Minibinder mutations against a Chloroflexota translation elongation factor-like protein

The target is a translation elongation factor-like protein from Chloroflexota, possibly a single domain of it.

Target sequence: METYIGVVTHYYNHLGVAVLALSGELKAGDVVHLRGHSTDFYQEARSIEIHHHQVEMGRPGEDIALKVLGPVHEGDKVFLAPEATPTDPAEIDEQWLDEWAR

Starting minibinder, 82 residues: GIIEILDDNKIYVEKYSENTYYIYYKGKEYIMKAKESLSISKDGLKDVSELSSKNYLSILDAILEKDESVSREELLNLYWNQ

Modelled complex:
């Protein structure tokens, strides 16, 4: 069972960093599912940041920066996926070959 | 120029006009054209690490956009202190 916890509001594509507007809690180490039209992968939330400070948890209503392993876009949805295994990095790299990297 | 006296382990920014900023890193100068003001004063060179997360991340992303020789991981380490 996956729980909706936020949406991507900005993506720094050269850095590989996404800004999320949270509607639910996100803890460092949680497995999240990033999902949108051309985005579909699972990763651990290893680097959560608010105002230059690494934090252990983001709370509903906060904007956080998250290091992402694959391409994301504004409007992509974020779900907690506690029973999921993070997507193999090689499979995420194949998503970079998809046409939106265009 | 002032570039040679700056700390190589820091990134600096200077507001030139409403939407134009000069960025200094490791002896190089980059010109950033921002859609929105970065909310920094015109009165001198600023250490980028003292800015908001949005401004800091925007400046790092701009450096990588303009200079392929700069290490993404090195810039992320400056931001995240890894």
């Amino acid at each position: 069972m996956e729980t909706y916890i936020g949406v991507v509001t900005h993506y720094y594509n050269h850095l590989g960093v996404a800004v999320l507007a949270l509607s639910g809690e996100l803890k460092a180490g949680d497995v999240v599912h990033l999902r949108g039209h051309s985005t579909d992968f699972y990763q651990e939330a290893r680097s959560i940041e608010i105002h230059h400070h690494q934090v252990e948890m983001g709370r509903p209503g906060e904007d956080i920066a998250l290091k992402v392993l694959g391409p994301v876009h504004e409007g992509d949805k974020v779900f907690l996926a506690p029973e999921a295994t993070p997507t193999d990095p090689a499979e995420i790299d194949e998503q970079w070959l998809d046409e939106w990297a265009r | 120029g002032i570039i040679e006296i700056l700390d190589d382990n820091k990134i600096y920014v200077e507001k030139y006009s409403e939407n134009t900023y000069y960025i200094y890193y490791k002896g190089k100068e980059y010109i950033m054209k921002a859609k929105e003001s970065l909310s920094i004063s015109k009165d001198g060179l600023k250490d980028v690490s003292e800015l908001s997360s949005k401004n800091y991340l925007s400046i790092l992303d701009a450096i990588l956009e303009k200079d392929e020789s700069v290490s993404r991981e090195e810039l992320l380490n400056l931001y995240w202190n890894q």

All structures and outcomes here are computed, so calling a design better or worse reflects its predicted interface and not a measured affinity.

Round 1 makes S58D/L64F in the starting binder and is predicted to diminish binding. Both positions are in helix 1, where S58 only grazes target Y12 and L64 rests against target loop residues H14 and L15. The variant has no reliable placement on the target. Phenylalanine may fit this loop less well than leucine, but the new charge could also contribute. The starting sequence remains the working design.

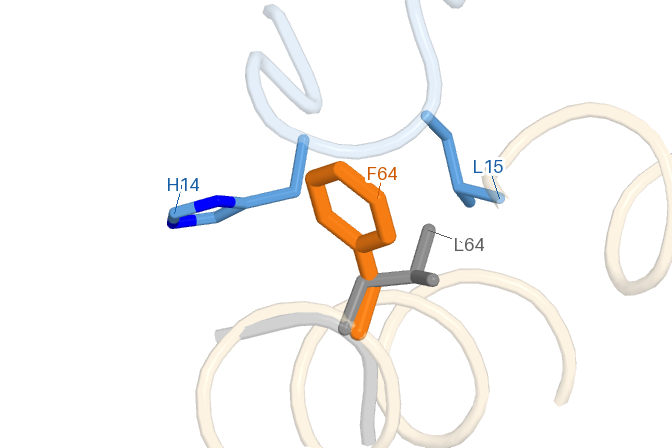
L64F overlaid on the earlier pose, with the old side chain gray, the new one orange and target H14 and L15 blue. Throughout, dashed lines are the polar contacts of just the one model drawn; a bond that most other predictions lack is treated as absent in the text.

Round 2, D61M/L64N, is predicted to diminish binding sharply. Binder D61 lies against target Y12, H14 and L15 and hydrogen bonds to the backbone of the latter two. Methionine is a poor substitute for those acceptor oxygens, and asparagine takes away the hydrophobic surface of binder L64. Both losses are plausible causes, although the variant gives no dependable pose to check. The pair is dropped.

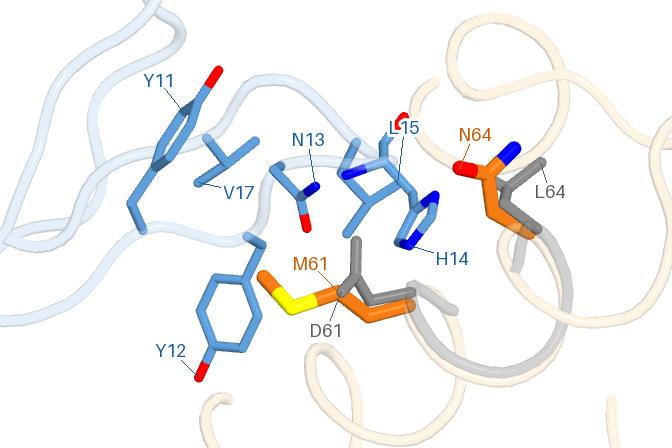
D61M/L64N laid onto the earlier pose, with target Y12, N13, H14 and L15.

In round 3, Y56S/Q82D brings a large predicted loss of binding and is set aside. Binder Y56 in helix 1 leans on target H52, while the terminal Q82 has no lasting contact. The new complex is too uncertain to read. Serine is probably too small to cover the histidine ring, though an effect of the added acid cannot be excluded.

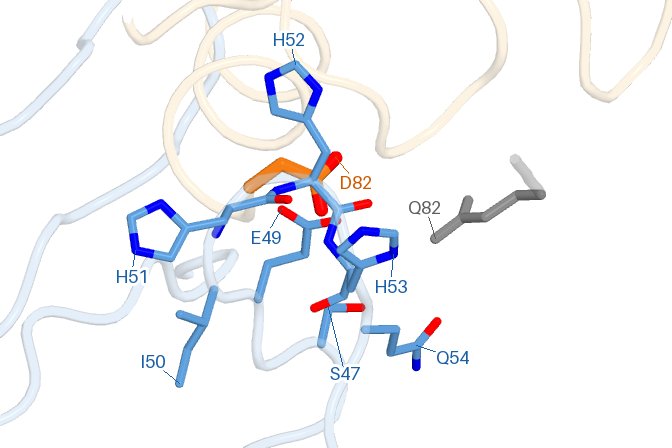
Q82D superimposed on the earlier pose, near target S47, E49 and H51 through Q54.

Round 4 changes the same positions with Y56T/Q82N, which is also predicted to diminish binding greatly and is discarded. Again no trustworthy pose emerges. This time the binder's last residue stays neutral, so the shared feature of the two rounds, a small polar side chain replacing the tyrosine against target H52, becomes the likelier explanation.

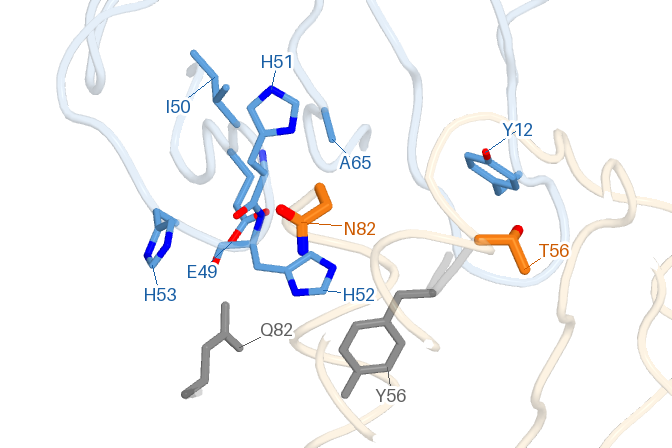
Y56T/Q82N on the earlier pose, with target Y12, E49, H52 and A65 among the residues drawn.

Round 5 introduces M32Y/Y56M and is predicted to boost binding. Binder position 32, in strand 3, makes no steady target contact before or after. M56 keeps the contact with target H52, suggesting that a long hydrophobic side chain can serve there without a ring. Elsewhere, binder R72 moves its hydrogen bond from the backbone of target H14 to that of L15, and binder S49 loses its backbone bond to target H52. These changes do not clearly explain the gain. Both mutations enter the working design.

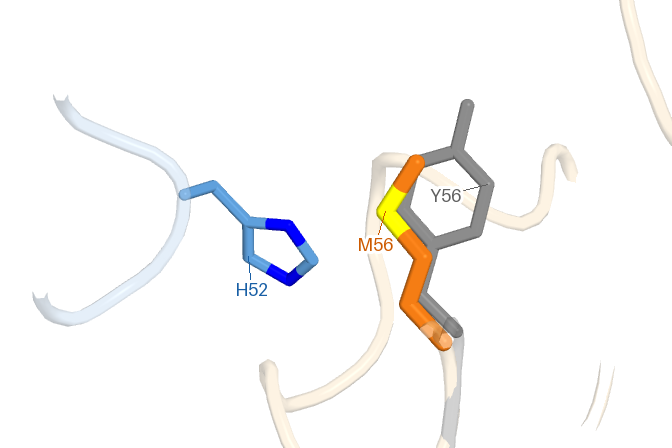
Y56M beside target H52.

With R72K/W80F in round 6, predicted binding is essentially unchanged. In helix 2, K72 still touches target L15 but lacks arginine's hydrogen bond to its backbone. F80 keeps tryptophan's contacts with target V17, S47, E49 and K67 and gives up A65 and L66. Binder S49 and S52 gain backbone bonds to target H52, and binder Y79 reaches target A65, which may offset the losses. The working design stays as it is.

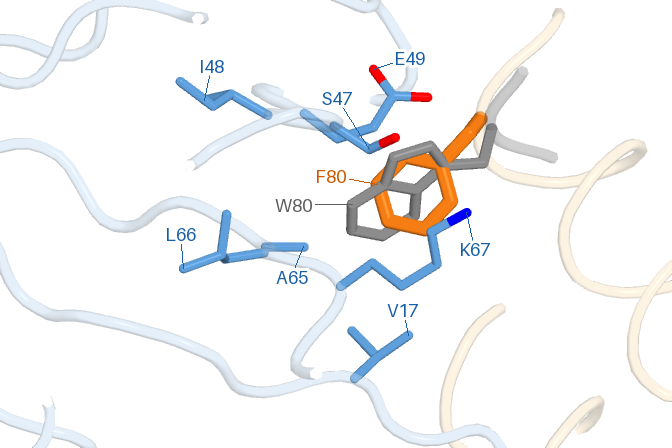
W80F with target V17, S47, E49 and A65 through K67.

Round 7 combines A62F/K66Q/Y79F/W80F, and the set is predicted to boost binding. Binder positions 62 and 66 in helix 1 stay clear of the target. In helix 2, Y79 by now only brushes target H52, whereas F79 settles against target E49 and A65. F80 covers much the same strand surface as tryptophan, adding target I48 and losing L66, and binder S49 regains its backbone bond to target H52. Two nonpolar rings may fit this surface better together, but no single mutation can take the credit. All four are carried forward.

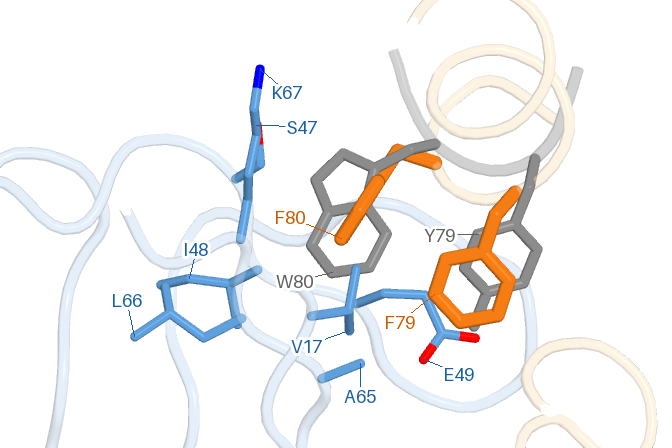
Y79F/W80F with target V17, S47 through E49 and A65 through K67.

Round 8, R72K/N77S, leaves predicted binding about level and is not adopted. Lysine again stays against target L15 without the hydrogen bond to its backbone, and binder position 77 in helix 2 has no stable contact in either form. That bond therefore appears dispensable, at least when a long, positively charged side chain remains.

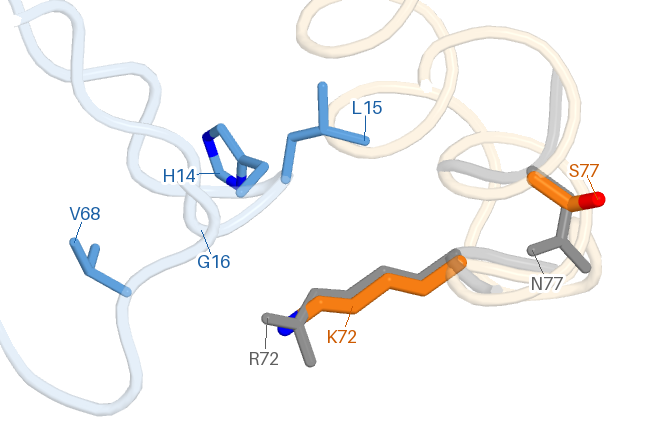
R72K/N77S with target H14, L15, G16 and V68.

The round 9 pair, D61N/L64F, is predicted to diminish binding and is left behind. Binder N61 preserves the hydrogen bonds to the backbone of target H14 and L15 and now packs against L15, but loses aspartate's bond to the H14 side chain. F64 touches target H14 alone, where leucine also reaches L15. Binder R72 stops packing against target L15, while binder L75 and K54 pick up target L15 and H10, respectively. The lost charge or the bulkier ring could be responsible; L64F also features in the predicted loss of round 1.

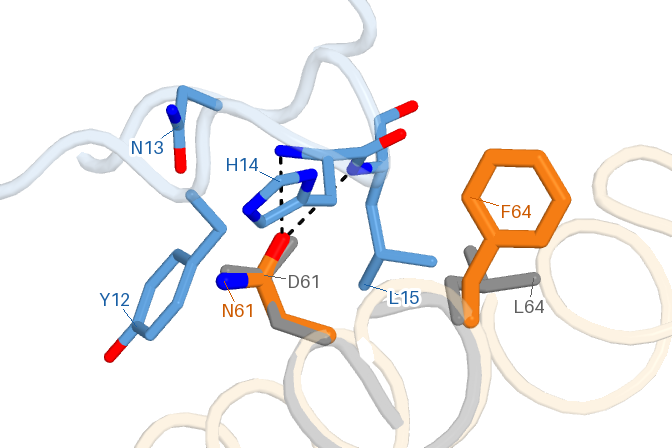
D61N/L64F beside target Y12, N13, H14 and L15.

Round 10 tests S52P/R72Q, and predicted binding falls steeply. Binder S52, in the loop before helix 1, only skims target H52, while R72 lies against target L15 and bonds to its backbone. The variant cannot be placed with confidence and is rejected. Since lysine does without that bond, its loss alone is an unlikely cause. Proline may distort the loop, or glutamine may lack the necessary reach or charge.

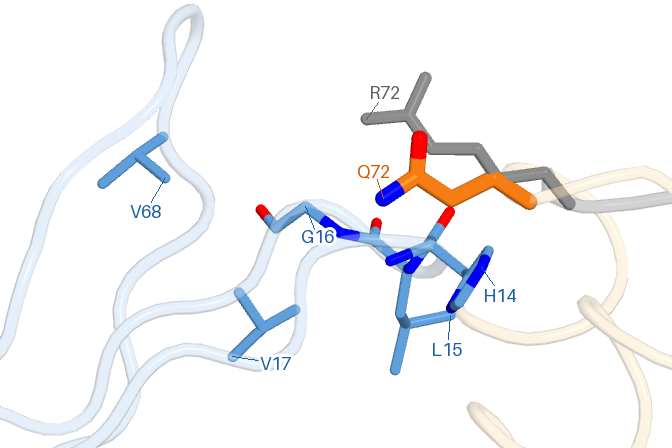
R72Q overlaid on the earlier pose, with target H14 through V17 and V68.

In round 11, L51T/L75M is predicted to diminish binding severely and is not kept. The binder loop loses the backbone hydrogen bond from position 51 to target H52, and position 75 in helix 2 loses its faint contact with target L15. The binder shifts, and its R72 no longer bonds to the target backbone. Threonine has the same backbone groups as leucine, so the leucine side chain may help hold the loop in shape.

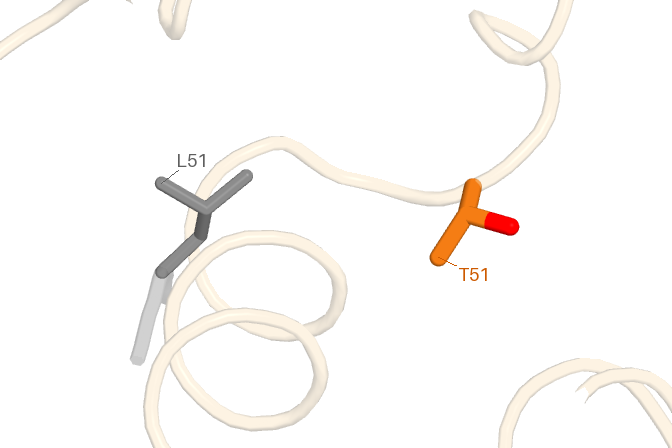
L51T with the old binder laid onto the new pose and no target residue near enough to draw.

Round 12 applies L57V/D61T/R72F/E73D, which is predicted to diminish binding by a wide margin. In the working design, L57 covers target Y12 and V17, D61 and R72 hydrogen bond to the target's H14–L15 loop, and E73 forms a salt bridge with target K67. No credible pose is found for the variant. Reduced reach, two beta-branched residues in helix 1 and the loss of charged groups could all contribute. None of the four is retained.

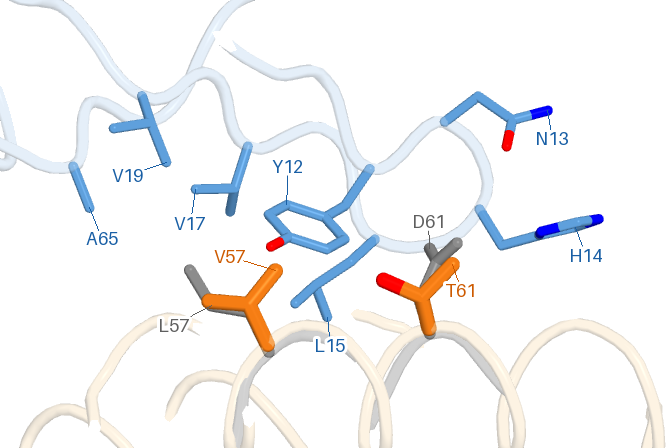
L57V/D61T on the earlier pose, with target Y12, H14, L15 and V17.

Round 13 brings in S37P/V48I/S49Y/R72K and is predicted to boost binding. Binder loop positions 37 and 48 make no steady contact either way. Y49 keeps serine's backbone bond to target H52 and also packs against that histidine. K72 retains its contact with target L15 without the hydrogen bond, and binder K54 gains a salt bridge to target D63. The added ring and charge pair are plausible sources of the gain, though neither is isolated. This variant becomes the working design.

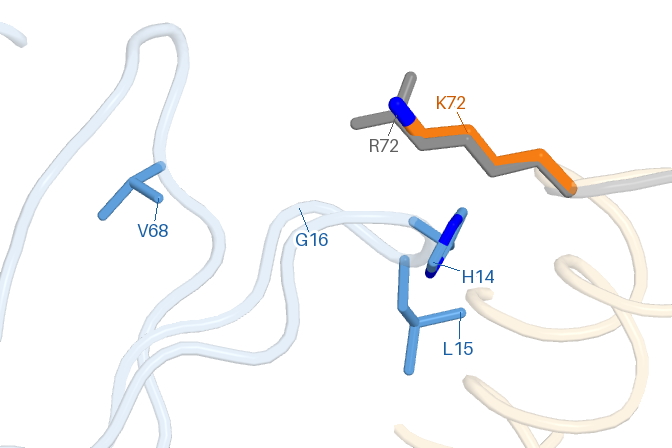
R72K next to target H14, L15, G16 and V68.

For round 14, I3L/N81S, the prediction is a boost in binding, and both mutations are kept. Binder position 3 is in a loop with no steady target contact. At the end of helix 2, S81 gives up asparagine's glancing contact with target Q54, and binder F80 no longer touches target A65. The contacts do not explain this improvement.

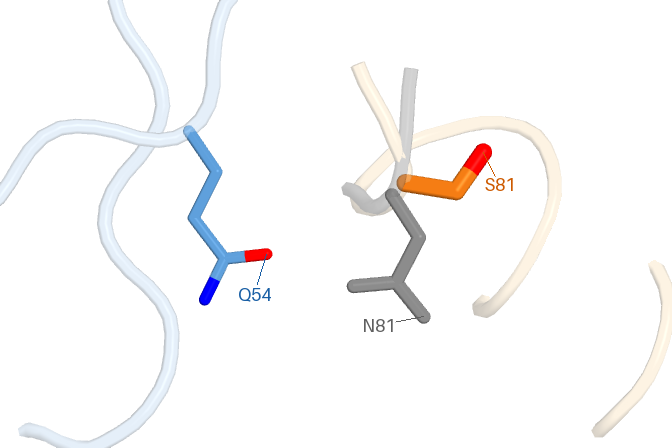
N81S with target Q54.

Round 15 puts L75V/L76V into helix 2 and is predicted to diminish binding, so both leucines stay. Binder position 75 still grazes target L15, and position 76 still meets target L15 and K67, but binder K54 loses a backbone hydrogen bond to target Y12. Valine is shorter than leucine and less favorable in a helix, so similar contacts may conceal a looser fit.

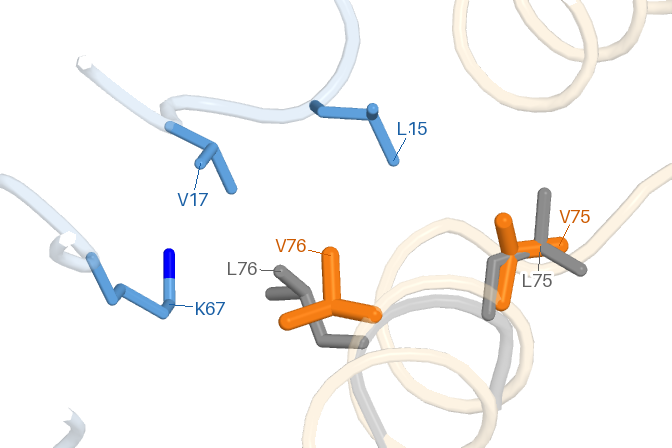
L75V/L76V with target L15, V17 and K67.

In round 16, K54E/L75M/S81N/Q82E makes no appreciable difference to predicted binding and is not carried forward. In helix 1, E54 keeps the backbone bond to target Y12 and touches V19, but forfeits the salt bridge with target D63. At the binder's terminus, E82 trades light contacts with target H52, H53 and Q54 for a hydrogen bond to S47 and a salt bridge with K67. These changes may cancel. Binder M75 and N81 only brush target L15 and H52, respectively. Tolerance of L75M here points toward L51T as the likelier problem in round 11.

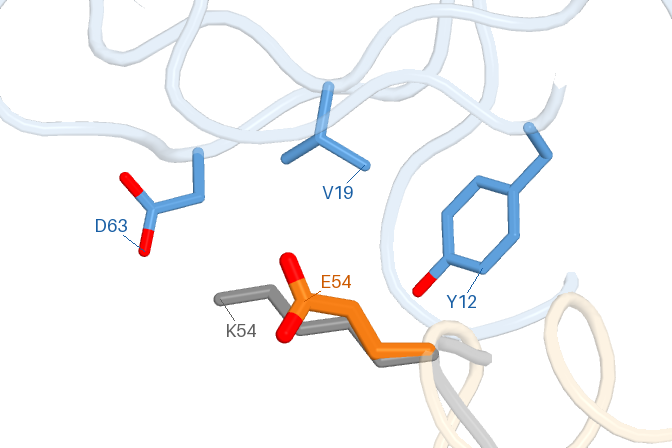
K54E with target Y12, V19 and D63.

Round 17, S53G/F80V, is predicted to diminish binding heavily and is dropped. Binder S53 in helix 1 hydrogen bonds to target E49 and the backbone of H52, whereas glycine hardly reaches H52. Binder F80 spans target V17, S47, I48, E49 and K67, of which valine keeps only E49. A new bond from binder S58 to target Y12 apparently cannot make up for the lost hydroxyl and ring.

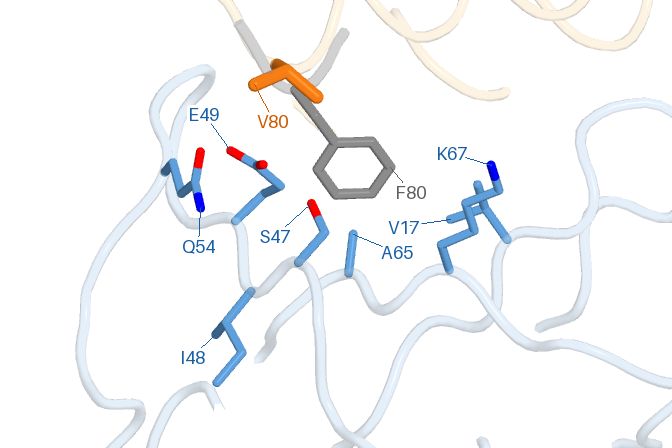
F80V with target V17, S47, I48, E49 and K67.

The best design is the one from round 14, carrying I3L/M32Y/S37P/V48I/S49Y/Y56M/A62F/K66Q/R72K/Y79F/W80F/N81S. It is predicted to bind far better than the starting design, and its interface is modelled with confidence.

Final sequence: GILEILDDNKIYVEKYSENTYYIYYKGKEYIYKAKEPLSISKDGLKDIYELSSKNMLSILDFILEQDESVSKEELLNLFFSQ

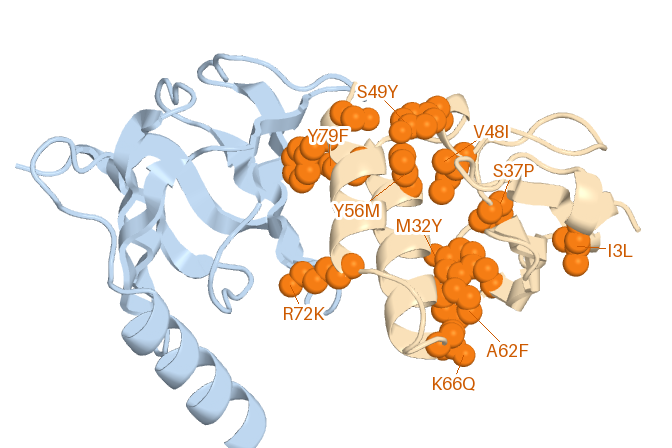
The whole final complex, with the target pale blue, the binder pale orange and side chains that differ from the start as orange spheres.

The predictions favor a binder that engages three parts of this target. Around target Y12, H14 and L15, they favor aspartate at binder position 61 to accept backbone hydrogen bonds, surrounded by leucines at 57, 60, 64 and 76, with lysine or arginine at 72. At target H52, they favor a binder loop offering backbone bonds from Y49 and L51, a serine hydroxyl at 53, and a sizeable hydrophobic residue such as methionine at 56. On the target strands bearing V17, S47 through E49, A65 and K67, they favor aromatic rings at binder positions 79 and 80, both phenylalanine in the best design. Binder K54 adds a salt bridge to target D63, though it appears replaceable.

The changes to avoid, each seen only alongside other mutations, are small polar residues at binder position 56, replacements for D61 or L64, valine in place of the helical leucines or F80, and loop-region changes such as L51T, S52P and S53G that may disturb the hydrogen bonds to target H52.